# Nanobody recognition of phosphoribosyl-AMP cyclohydrolase

The target was bacterial phosphoribosyl-AMP cyclohydrolase, an enzyme of histidine biosynthesis. Its site combined a lysine-rich helix and adjoining loop with nonpolar side chains on neighbouring strands and loops.

Target sequence: MDLIPAIVQDFESKEVLMLAWMNRNSIKLTSKTGKATYWSRSRSEIWVKGATSGHFQEVKEIKFDCDADAVLLLVKQIGVACHTGEMSCFHNLVNLEN

Starting nanobody: QVQLQESGGGLVQAGGSLRLSCVASGRITDDTGMVWFRQAPGKERKFVAAIVDTDTSYAESVKGRFTISRDNAKNTVHLQMNSLKPEDTAVYYCHSMTRSSPPGYWGKGTQVTVSS

Residues are numbered sequentially along each chain, rather than by an antibody convention. All structures and effects on binding described here came from computation, not experiment.

## 1. A50L

Introduced into CDR2, A50L gave a severely compromised predicted affinity. The alanine had only grazed target L29, and the mutant could not be placed reliably on the target. There may have been too little room for leucine.

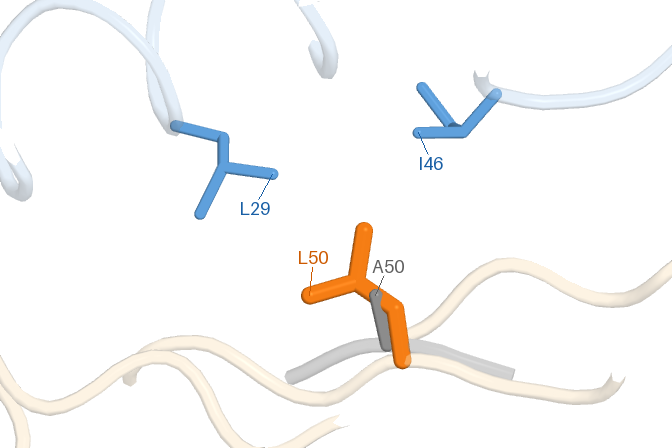
A50L beside target L29 and I46, with the old side chain in gray, the new in orange and target residues in blue. The close-ups each come from a single predicted structure, whose polar contacts are dashed; only those that persist from model to model count as bonds in the text.

## 2. R99Y

The verdict on R99Y, in CDR3, was a greatly impaired binder by prediction. Arginine had hydrogen-bonded to the backbone of target S31, paired main chains with T33 and lain against T33 and G34. Tyrosine yielded no dependable pose, perhaps because a rigid ring could not follow arginine's path.

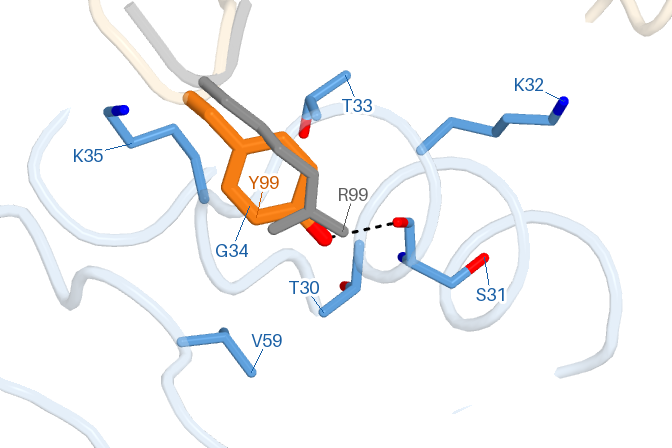
R99Y with target T30 through K35 and V59.

## 3. S101F

Against the working design, S101F was predicted to bind far more weakly. This CDR3 serine had hydrogen-bonded through its backbone to target K35. Phenylalanine has the same backbone groups, but the mutant's pose was uncertain, so its bulk may have disturbed the loop.

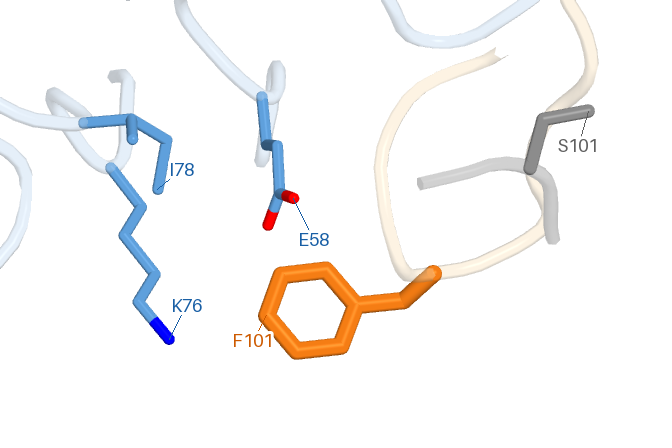
S101F, laid onto the earlier design's pose, with target E58, K76 and I78.

## 4. R99S

Introducing R99S sharply decreased predicted affinity. No trustworthy pose replaced arginine's contacts with target S31, T33 and G34. Since both a small residue and an aromatic one had fared badly, the position seemed to require arginine's reach, charge or hydrogen-bond donors.

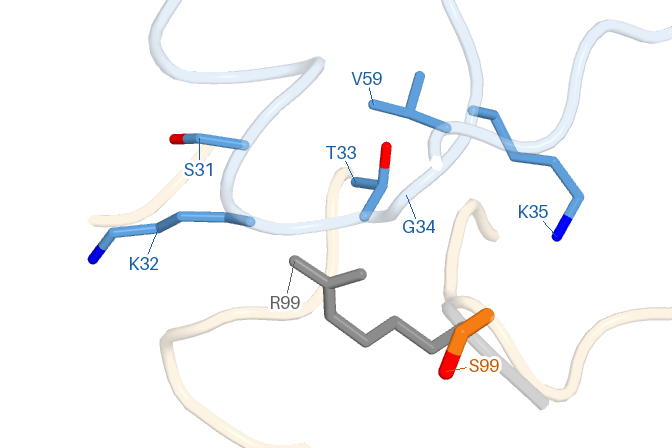
R99S with target S31 through K35 and V59.

## 5. V35L

V35L, in CDR1, was predicted to bind far more tightly and became the working design. Valine and leucine both merely brushed target V48, so direct contact did not explain the gain. Elsewhere, binder D53 settled against target K32 and binder P102 against target F56, while binder F37 lost its packing with target V48. Leucine may have adjusted how the surrounding loops sat.

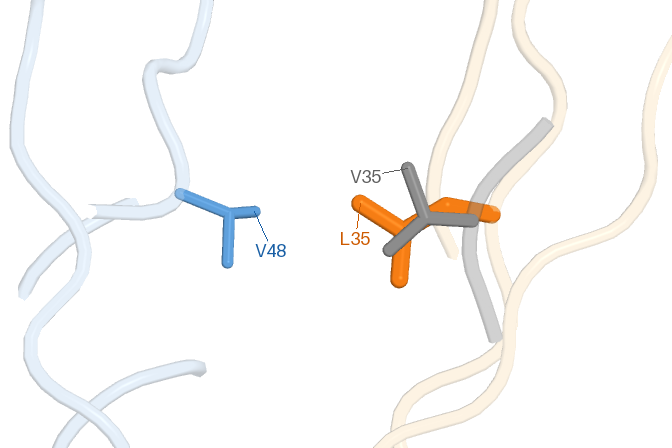
V35L beside target V48.

## 6. T98V

The T98V mutant was modelled as a much weaker binder than the working design. This CDR3 position kept its backbone hydrogen bond to target K35. However, binder D53 no longer rested on target K32, and binder W106 lost its hydrogen bond to the backbone of target A51. Valine resembles threonine in shape but lacks the hydroxyl, which may have supported the loop.

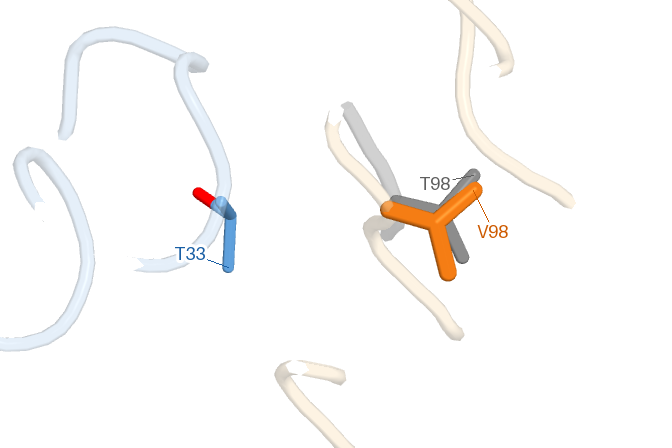
T98V beside target T33.

## 7. R99Q

With R99Q, predicted affinity was compromised. Glutamine preserved the hydrogen bonds to target S31 and T33, added one to the K32 backbone and lay against K32 through G34. Yet binder D53 and P102 lost their packing, and binder W106 its hydrogen bond. More local contacts evidently did not compensate, suggesting that arginine's length or positive charge mattered near this helix end.

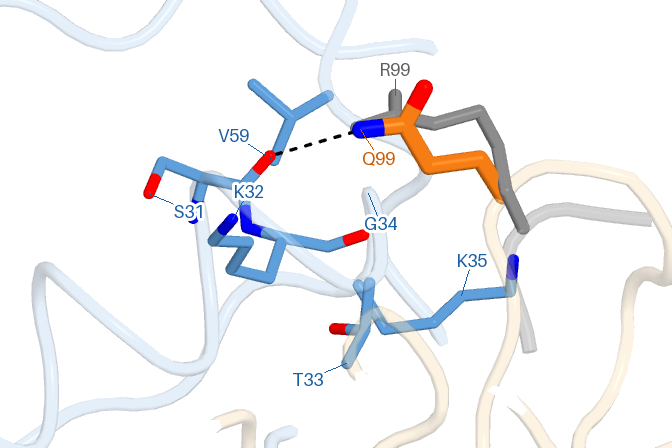
R99Q with target S31 through K35 and V59.

## 8. H95F

H95F, at the base of CDR3, was predicted to improve binding and joined V35L in the working design. In the preceding model, histidine had only skimmed target A51, whereas phenylalanine nestled against V48, A51 and F56. A nonpolar ring plausibly suited this hydrophobic patch better than a polar one. Binder D55 also gained a hydrogen bond to target N25, although binder P102 lost its packing with target F56.

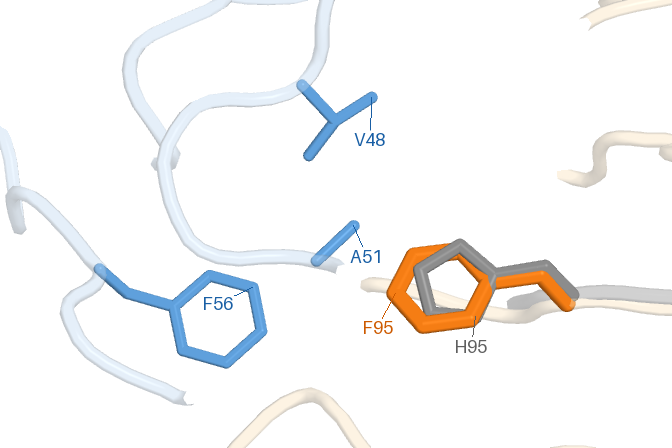
H95F with target V48, A51 and F56.

## 9. T56D

Relative to the working design, T56D was predicted to bind about equally well and was not retained. This CDR2 position exchanged a backbone hydrogen bond to target N25 for a glancing contact, while binder D53 gained packing against target K28. The changes may have offset each other.

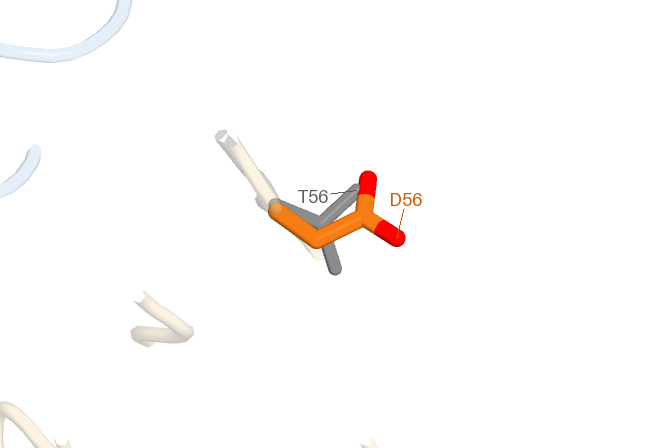
T56D, with no target residue close enough to be drawn.

## 10. P103G

Introducing P103G into CDR3 increased predicted affinity, and the mutation was carried forward. Proline had rested against target F56, whereas glycine made only faint contact with K35 and F56. Binder D53 also lost its salt bridge to target K28. The contacts did not account for the improvement, though glycine's flexibility may have eased strain in the loop.

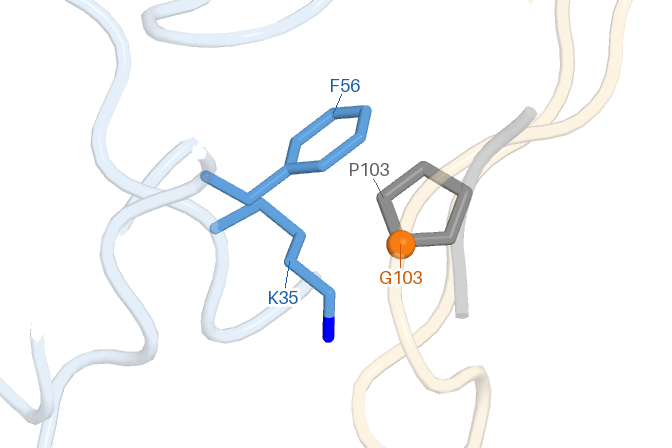
P103G with target K35 and F56.

## 11. D31E

D31E, in CDR1, was probably indistinguishable from the working design in predicted binding and was set aside. Aspartate had formed a salt bridge with target K32, while the longer glutamate only brushed K32 and T33. That bridge apparently contributed little, perhaps because binder D53 also paired with this lysine.

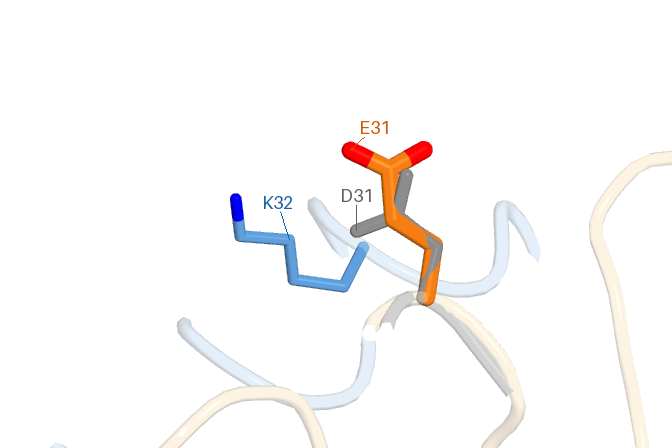
D31E beside target K32.

## 12. F95P

The F95P mutant was a weaker predicted binder than the working design. Proline made no lasting target contact, giving up the ring's packing with V48, A51 and F56. Binder F37 gained contact with target V48 and A51, but the salt bridge from binder E44 to target R43 disappeared, as did the backbone hydrogen bond from binder F47 to target E45. Proline probably left the patch underfilled and may have distorted the strand.

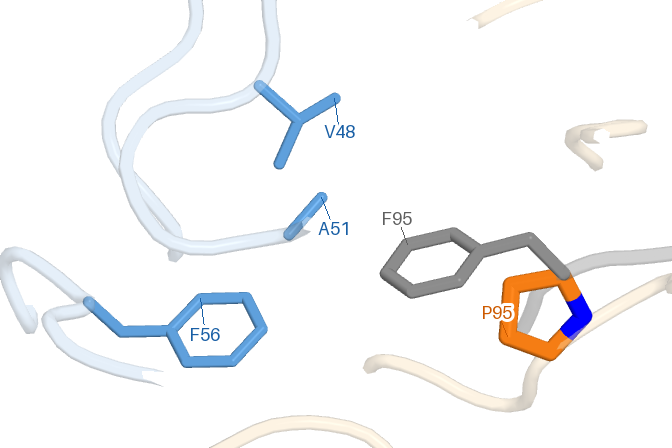
F95P with target V48, A51 and F56.

## 13. D55Y

Placed in CDR2, D55Y roughly conserved predicted affinity and was not adopted. Tyrosine kept aspartate's packing against target K28 but surrendered a salt bridge to R24 and a hydrogen bond to N25. Binder S57 gained contact with target I46, while binder F47 lost its backbone hydrogen bond. The aspartate's polar interactions thus appeared replaceable.

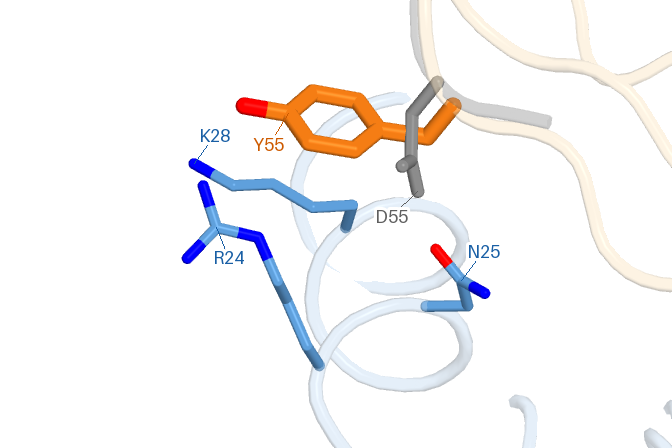
D55Y with target R24, N25 and K28.

## 14. S57N

S57N, also in CDR2, was predicted to be an equivalent binder, so serine stayed. Asparagine maintained the contact with target N25, added a hydrogen bond to it and reached target I46. The loss of binder F47's backbone hydrogen bond may have cancelled any benefit.

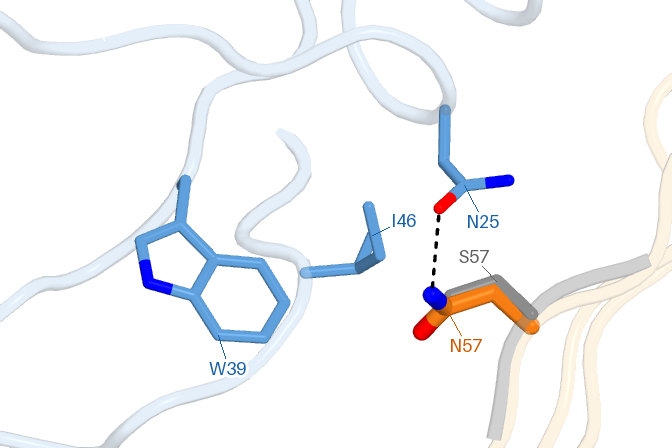
S57N with target N25, W39 and I46.

## 15. F95H

Compared with the working design, the reversion F95H was predicted to bind more weakly. Histidine held no stable target contact where phenylalanine had engaged V48, A51 and F56. Binder D53 switched its salt bridge from target K32 to K28, and binder D55 also paired with K28, but binder D55 and F47 each lost a hydrogen bond. The result again favored a nonpolar ring, now with G103 present.

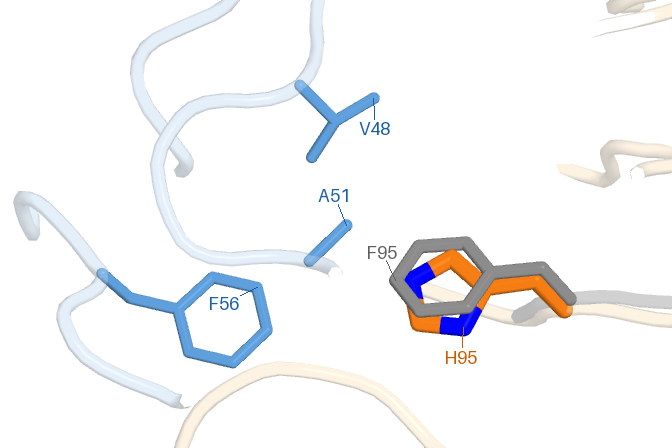
F95H with target V48, A51 and F56.

## 16. T32N

Introducing T32N into CDR1 left predicted affinity essentially unchanged, and it was not kept. Both residues made only marginal contact with target T33, consistent with a tolerant position. Elsewhere, binder D53 gained a salt bridge to target K28 and binder G103 a backbone hydrogen bond to target E58, while binder F47 lost its bond to target E45.

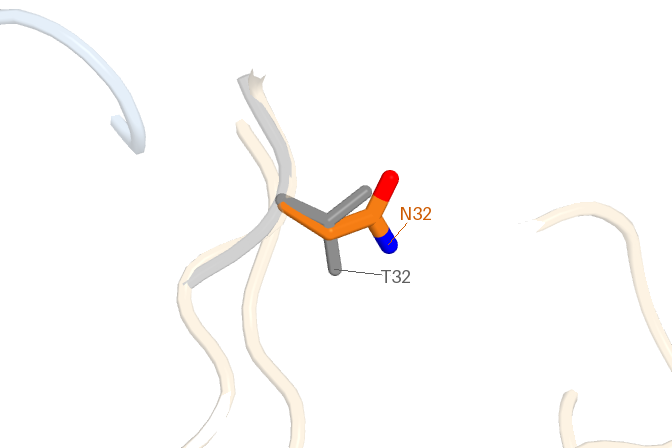
T32N, with no target residue near enough to be drawn.

## What the target favored

The best design was V35L/H95F/P103G, with a confidently modelled interface and far better predicted binding than the starting nanobody.

Final sequence: QVQLQESGGGLVQAGGSLRLSCVASGRITDDTGMLWFRQAPGKERKFVAAIVDTDTSYAESVKGRFTISRDNAKNTVHLQMNSLKPEDTAVYYCFSMTRSSPGGYWGKGTQVTVSS

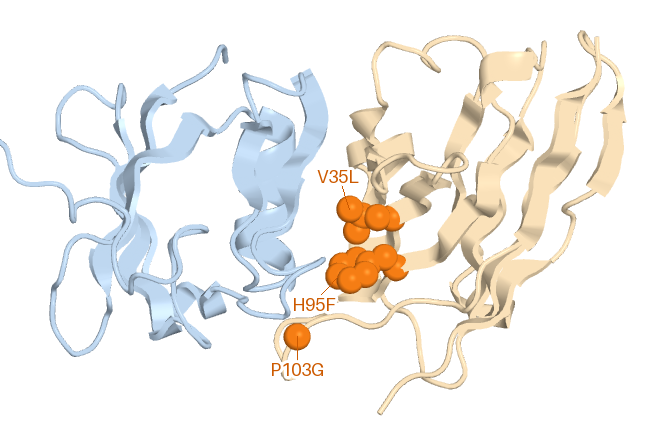
The final complex, with the target in pale blue, the binder in pale orange and the side chains that differ from the start as orange spheres.

The predictions favored a nonpolar aromatic ring at binder position 95, covering target V48, A51 and F56. They also favored arginine at 99 and threonine at 98, in a CDR3 stretch that hydrogen-bonded to target S31, T33 and K35. Leucine at 35 and glycine at 103 helped, apparently indirectly. Binder F47, V52, M97 and W106 supplied further packing, and E44 and D53 paired with target R43 and K32, but none was mutated. The substitutions tried at binder positions 31, 32 and 55 through 57 made little difference.

The predictions argued against bulk in place of binder A50 or S101, valine at 98, histidine or proline at 95, and every tested replacement of R99.